Side-chain replacements in a minibinder designed against a HicB family antitoxin

The target is a bacterial HicB family antitoxin, or possibly one domain of it, with the sequence: MKKNSDYYFKLPWSYRIEWSDIDNCFLGSIEELEENMTCGETPEEVLANLKDALKSYILTSLKTGLEIPEPVKLSNYKGNITYRTTPEKHYKIAKKASAKGKSINKYIDEVLEKDIA

The starting design is a helical minibinder of 68 residues: MTARAAYYRLSGKYLGMLELLQKIAEKQGNTEAYERLRRFHERFKANPIRYARELERVVEEGERELVN

In silico complex, binder last:
Amino acid sequence: MKKNSDYYFKLPWSYRIEWSDIDNCFLGSIEELEENMTCGETPEEVLANLKDALKSYILTSLKTGLEIPEPVKLSNYKGNITYRTTPEKHYKIAKKASAKGKSINKYIDEVLEKDIA
Amino acid sequence: MTARAAYYRLSGKYLGMLELLQKIAEKQGNTEAYERLRRFHERFKANPIRYARELERVVEEGERELVN
Repeated sequence: MKKNSDYYFKLPWSYRIEWSDIDNCFLGSIEELEENMTCGETPEEVLANLKDALKSYILTSLKTGLEIPEPVKLSNYKGNITYRTTPEKHYKIAKKASAKGKSINKYIDEVLEKDIA
Repeated sequence: MTARAAYYRLSGKYLGMLELLQKIAEKQGNTEAYERLRRFHERFKANPIRYARELERVVEEGERELVN
């Protein structure tokens, strides 16, 4: 059985609702979807509008075969990453890590932290 | 509430669909529809109030064209 609309609708989407002084209303968006924005006089109104927009997005995407981005939850990741590279690059990485007194994993983590932080 | 915010209250669903329809047209290789939707999207972003009523029509027409 393939993923249907109920599967996607029940995913842990991140609804963001915040007060906007500029617009003098509550603004809402779904973090995992780019162009889903609405507003309302109450957070409850905004949430209802966001859920309606999400349902339309899911149904249309399924009908047309577009991929639906799934929410990313920290609990879905165990911290294991497989990286495959050339012997030459592997040697260079090991050499740099050793020069710093670090394991390959620690060296890679420090380099990536500068970009992902 | 600003005019921009009032418009988004009424049309938030359609704005998301406009971007989705562009992706659908691109996936289908329908460059004419893709460019038409992209150019309208640019006009809408530049003046949302002016194009607010047209947004709903453009999305509904795009759905009929691309989502059948």

The binder's N-terminus and first helix lie against target D23 and the strand from M37 to C39. Its second helix passes the acidic target loop at E34 and E35, then follows the helix bearing S56, Y57, T60 and T64 toward L66. Binder V67, on the fourth helix, meets the end of that same target helix.

All structures and binding outcomes here are computed predictions, not laboratory measurements. Every replacement is in the binder, and each variant is compared with the baseline, the best design up to that point.

1. A5Y+L15I+K27E alters an alanine resting on target D23, a leucine grazing target E35 and a lysine lying against target L66. The variant ranks lower and is dropped. The prediction cannot place it reliably, so its contacts are unknown. Tyrosine may be too large for the alanine's space, but any of the three could be responsible.

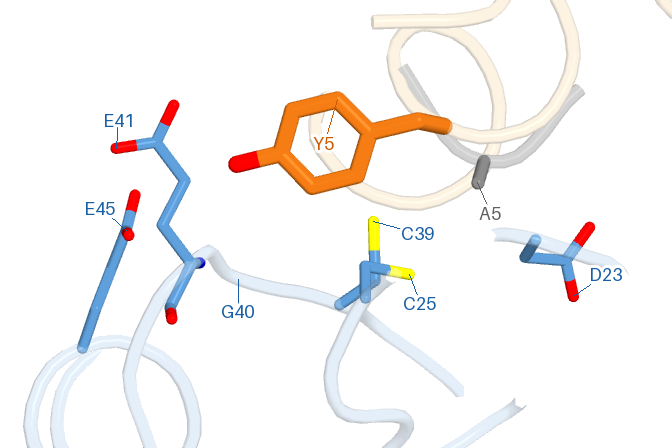
A5Y near target D23, C25 and C39, with the old side chain in gray, the new one in orange and target residues in blue. In every panel, a dashed line is a polar contact in that particular model; the description keeps to bonds found in a majority of the models.

2. G16T+I24V+K27Y lies along the second helix, where G16 makes a backbone hydrogen bond to target E35, I24 touches target T64 and L66, and K27 also touches L66. This is a better predicted binder and becomes the baseline. T16 packs against target N36 and Y57, V24 keeps only T64, and Y27 covers G65 and L66. Threonine plausibly fills space that glycine left empty, while the ring offers the target loop a broad face, though their contributions cannot be separated.

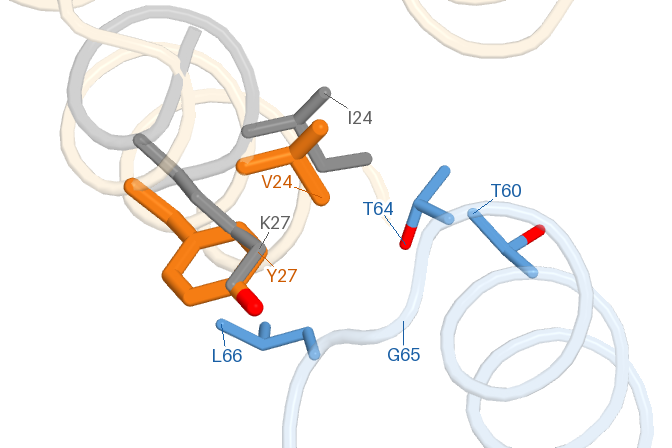
K27Y and I24V beside target T60, T64, G65 and L66.

3. In T2S+K45R+L55F, the original T2 packs and hydrogen bonds against target D23, K45 just reaches target E35, and L55 has no lasting partner on the target. The set is expected to hurt and is discarded. No dependable pose emerges, leaving it open whether the lost threonine methyl group or a change within the binder's fold matters.

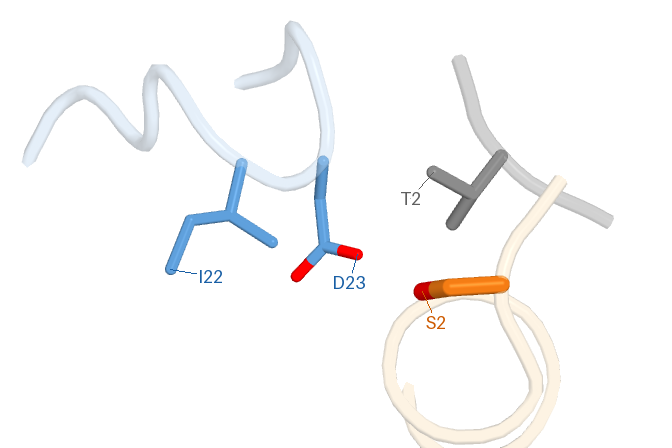
T2S near target I22 and D23, with the variant laid onto the earlier design's pose.

4. E19L replaces a second-helix glutamate that lies against target E35, close to the negative charges of both E34 and E35. The variant ranks higher and is carried forward. Leucine keeps the packing on E35, and binder T16 gains a hydrogen bond to that residue's backbone, although some N-terminal contacts disappear. Relief of charge repulsion is the likely benefit.

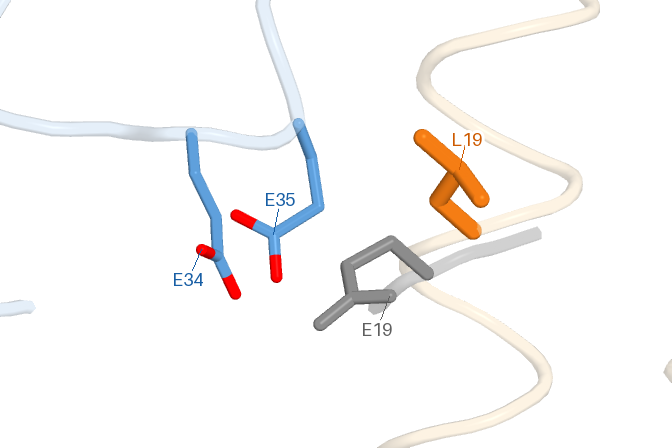
E19L beside target E34 and E35.

5. A3Q+S11G changes two first-helix residues, neither in regular contact with the target. The pair is expected to help, and the baseline now includes it. The new residues also stay clear of the target, but binder K13 forms a salt bridge with target D52, and Y27 loses target G65. A small shift in how the helices sit could be involved; the local contacts offer no explanation.

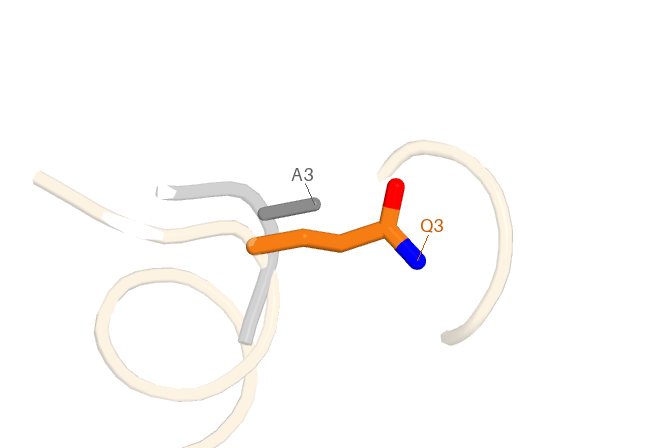
A3Q, with no target residue near enough to be drawn.

6. R9K+E56R+E60R involves a first-helix arginine that touches target C39 and G40 and pairs with E45, along with two fourth-helix glutamates away from the interface. The ranking is essentially unchanged, and the baseline stays. K9 keeps target C39 and pairs with E41 instead, while the new arginines find no partner. One salt bridge appears to stand in for the other.

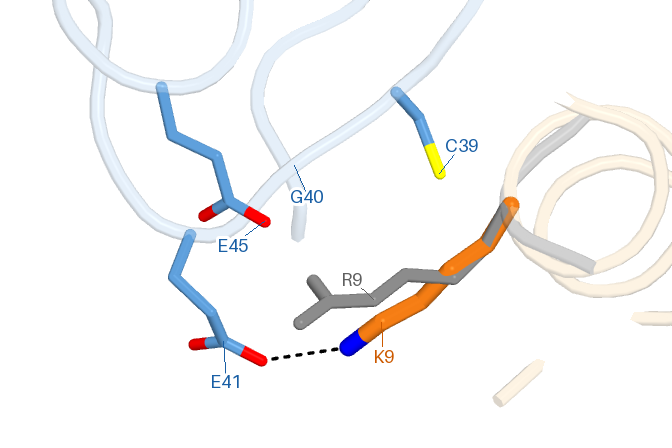
R9K near target C39, G40, E41 and E45.

7. L19P replaces the leucine packed against target E35. The result is a much poorer predicted binder and is rejected. Proline still touches E35, but binder K13 loses target D52 and A53, and Y8 loses target T38. Proline lacks the backbone hydrogen needed within a helix, so it probably distorts the second helix and displaces other contacts.

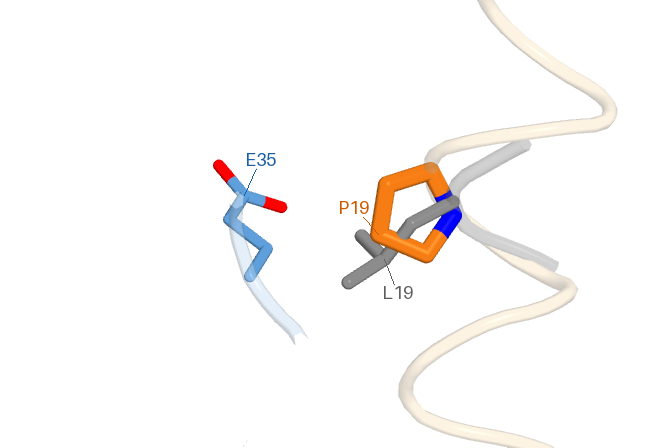
L19P next to target E35.

8. R4I+M17L+L20M exchanges an arginine paired with target D23, a methionine spanning target S56 and T60, and a leucine on target Y57 and T60. The variant ranks far lower and is set aside. I4 touches D23 without a salt bridge, L17 reaches only S56, and M20 adds S61. Binder K13 also loses its bridge to target D52. Lost charge pairing and an altered fit against the target helix are both plausible causes.

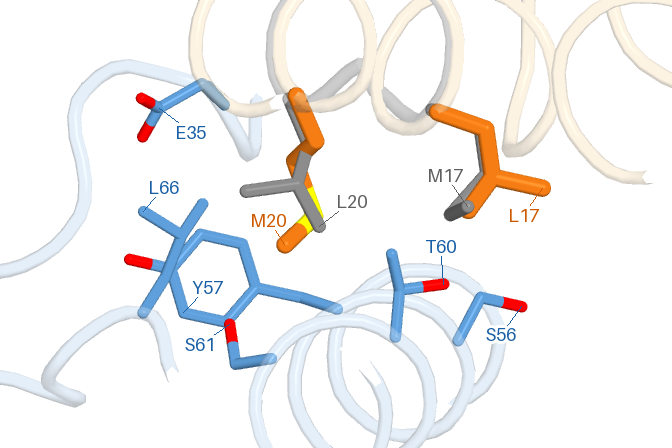
L20M and M17L facing target S56, Y57, T60 and S61.

9. T16R replaces a threonine that hydrogen bonds to the backbone of target E35 and nestles among E35, A53 and Y57. It is expected to hurt badly, so threonine stays. Arginine touches target A53 and hydrogen bonds to T38, but gives up E35 and Y57, and the bridge from binder K13 to target D52 breaks. The site seems too confined for a long, charged side chain.

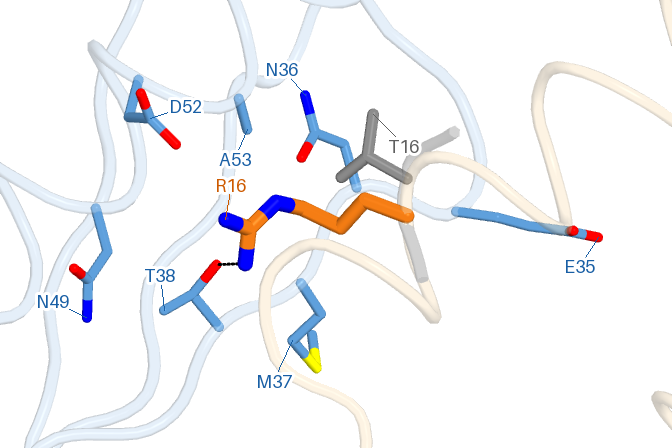
T16R among target E35, N36, T38, D52 and A53.

10. R9K+Y14N+L21F alters the arginine at target C39, G40 and E45, a tyrosine with no steady target contact, and a leucine at the edge of target T60. A better predicted binder results and takes over as the baseline. F21 packs properly on T60, K9 retains only C39, and N14 stays off the target. Binder K13 adds packing on target D52 and S56, and Y27 regains G65. Fuller coverage of the target helix may explain the gain, though no single replacement can be credited.

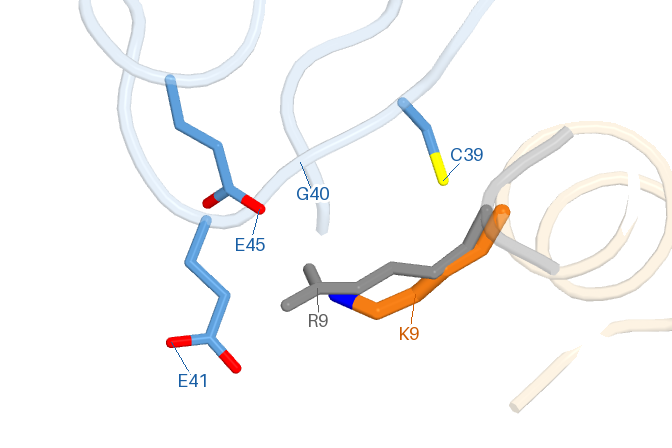
R9K beside target C39, G40, E41 and E45.

11. A5P+L66S changes the alanine on target D23 and a fourth-helix leucine that skims target T64. The pair ranks much lower and is not kept. P5 still meets D23 and S66 only brushes T60 and T64, but binder T2 loses its hydrogen bond to D23, and Y8 leaves target T38. Proline may disturb the start of the first helix, or serine may weaken the binder's own packing.

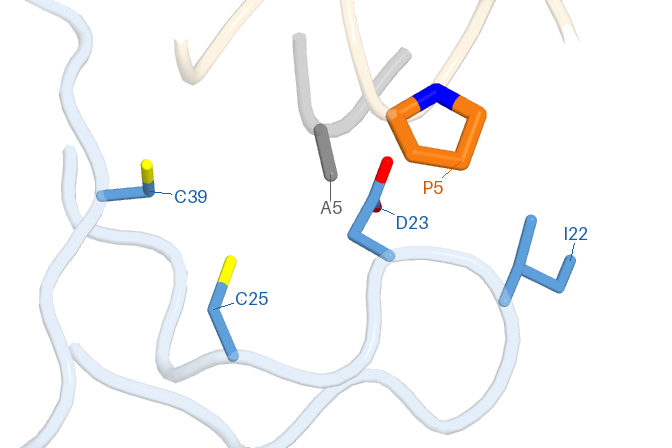
A5P near target I22, D23, C25 and C39.

12. R4K+L19M replaces the arginine that packs on and pairs with target D23, and the leucine on target E35. This variant is a poorer predicted binder, leaving the baseline in place. Both new residues touch the same partners, but K4 makes no salt bridge. That loss is the most visible explanation, although the more flexible methionine could contribute.

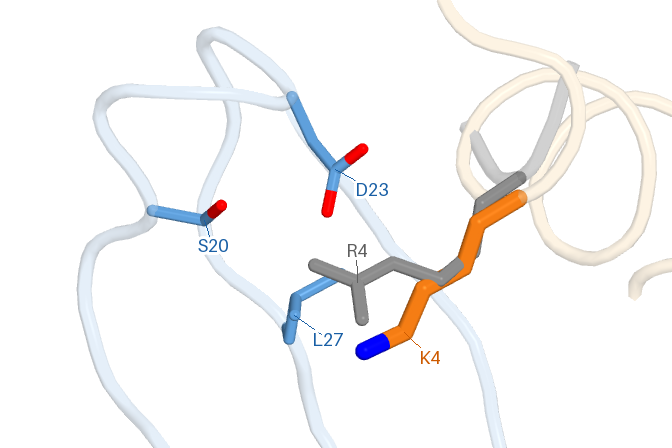
R4K near target S20, D23 and L27.

13. L66F enlarges the binder leucine that only skims target T64. The replacement is expected to hurt and is left out. Phenylalanine makes no closer contact, and neighbouring binder V67 loses its packing on T64. The ring probably nudges the end of the fourth helix out of position.

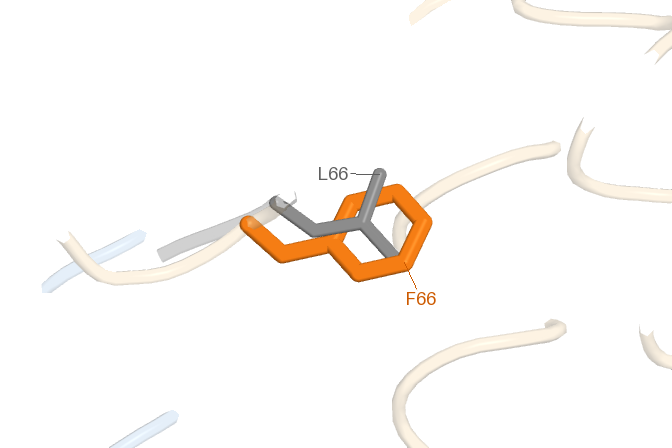
L66F, with no target residue within drawing range.

14. Y8F removes the hydroxyl from the first-helix tyrosine lying across target M37, T38 and C39. The variant ranks about level with the baseline, which keeps tyrosine. Phenylalanine covers the same residues, suggesting that the hydroxyl adds little to the ring's packing.

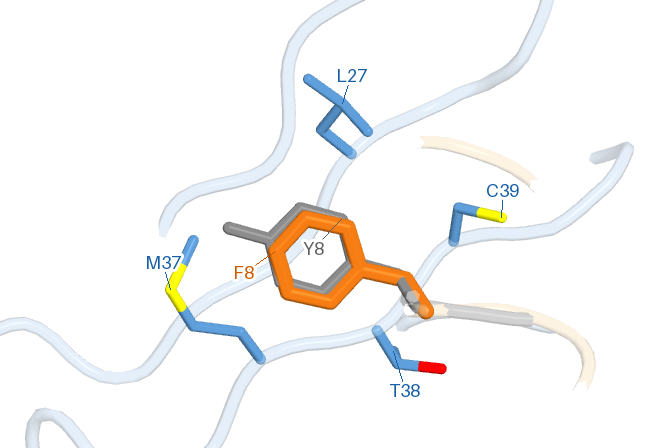
Y8F against target L27, M37, T38 and C39.

15. V24I restores the starting residue at a position where valine touches target T64. Predicted binding hardly moves, and valine is retained. Isoleucine also reaches target L66, but binder K13, F21 and K23 lose packing on target S56, T60 and E35, respectively. Either branched residue seems adequate, which points to G16T or K27Y as the source of the gain in variant 2.

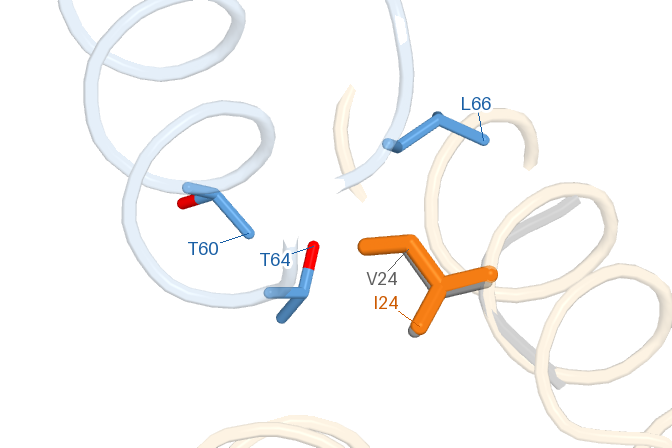
V24I beside target T60, T64 and L66.

16. T16W+L19P+Y27K changes the threonine among target E35, A53 and Y57, the leucine on E35, and the tyrosine over target G65 and L66. It ranks far below the baseline and is discarded. W16 reaches target I30, N36, L50 and A53 but loses the hydrogen bond to E35. P19 scarcely meets E35, and K27 keeps the tyrosine's partners. Since L19P was very unfavourable alone, it could account for the drop, leaving the effect of tryptophan uncertain.

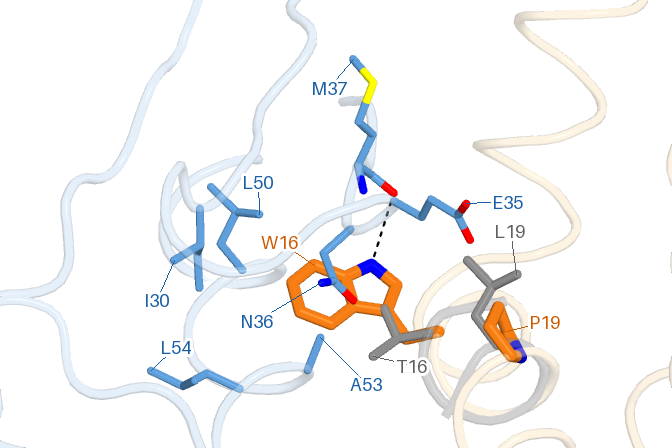
T16W and L19P near target I30, E35, N36, L50 and A53.

17. Y8A+F21M+V67N replaces the ring on target M37 to C39, the ring on target T60, and the valine against target K63 and T64. Together these are expected to hurt severely, and none is adopted. A8 has the same neighbours but much less surface to offer them, M21 leaves the target, and N67 trades packing for a hydrogen bond to K63. Binder T16 also loses its hydrogen bond. Reduced nonpolar contact is the likely cause, though each position's share is unknown.

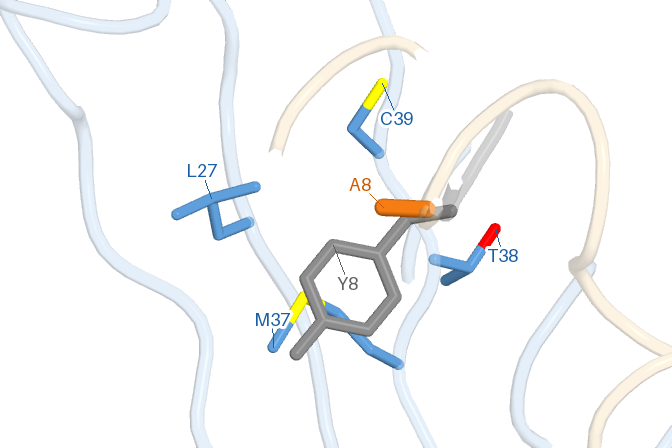
Y8A facing target L27, M37, T38 and C39.

18. K9R returns arginine to the position where lysine touches target C39. The ranking shows no real change, so lysine remains. Arginine likewise touches only C39. The two appear interchangeable, making Y14N or L21F the likelier source of the gain in variant 10.

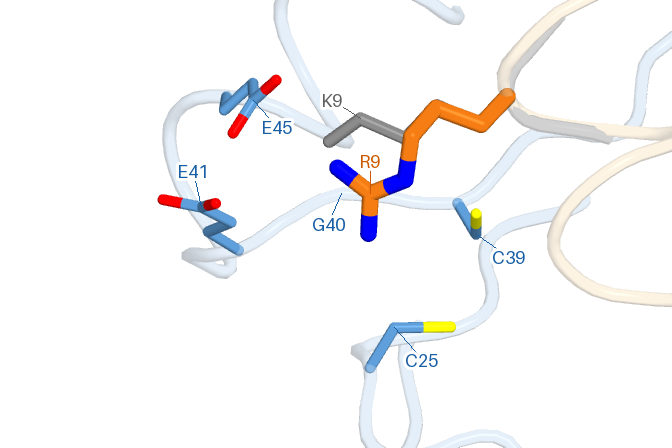
K9R near target C25, C39, G40, E41 and E45.

19. K13Y+V24I replaces the lysine that lies across target D52, A53 and S56 and pairs with D52, together with the valine on target T64. The variant is a poorer predicted binder and is not taken up. Y13 keeps A53 and S56 and hydrogen bonds to S56, but loses D52, while I24 adds target L66. Because V24I alone was neutral, K13Y is probably responsible, with the hydrogen bond failing to make up for the salt bridge.

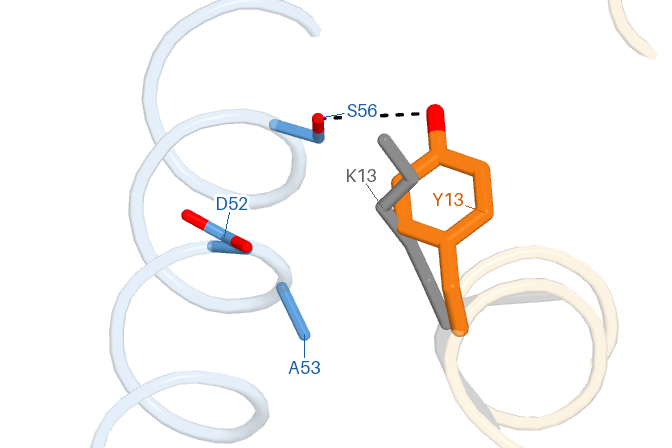
K13Y beside target D52, A53 and S56.

The best design overall is variant 10, which carries A3Q+R9K+S11G+Y14N+G16T+E19L+L21F+I24V+K27Y. It ranks far above the starting design and has a confidently modelled interface. Its sequence is: MTQRAAYYKLGGKNLTMLLLFQKVAEYQGNTEAYERLRRFHERFKANPIRYARELERVVEEGERELVN

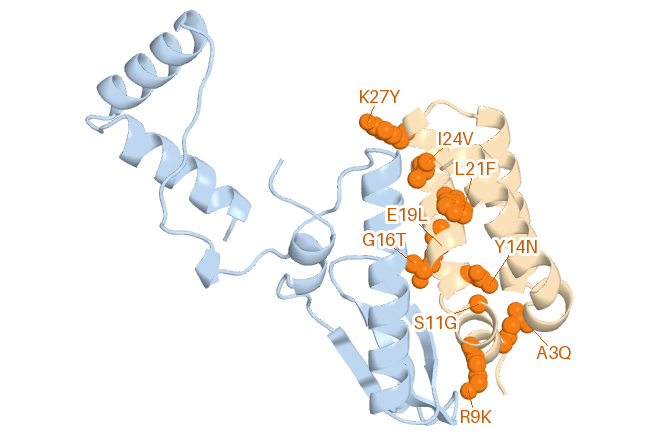
The final complex, with the target in pale blue, the binder in pale orange and side chains that differ from the start as orange spheres.

Against this target, the predictions favor an intact second helix carrying most of the interface. They support lysine at binder position 13 to pair with target D52, a compact threonine at 16 to meet the backbone of E35, and an uncharged leucine at 19 beside the acidic loop. Binder M17, L20, F21 and Y27, with valine or isoleucine at 24, supply largely nonpolar cover from target S56 to L66, and V67 adds packing on K63 and T64, although most were tested only in combination. At the other end, the favored pattern is T2, R4 and a small residue at 5 around target D23, either aromatic ring tested at 8 over the strand, and lysine or arginine at 9.

The predictions argue against glutamate or proline at binder position 19, arginine at 16, phenylalanine at 66, and giving up the salt bridges to target D23 and D52. New contacts made by a larger side chain are not expected to help when they displace this arrangement.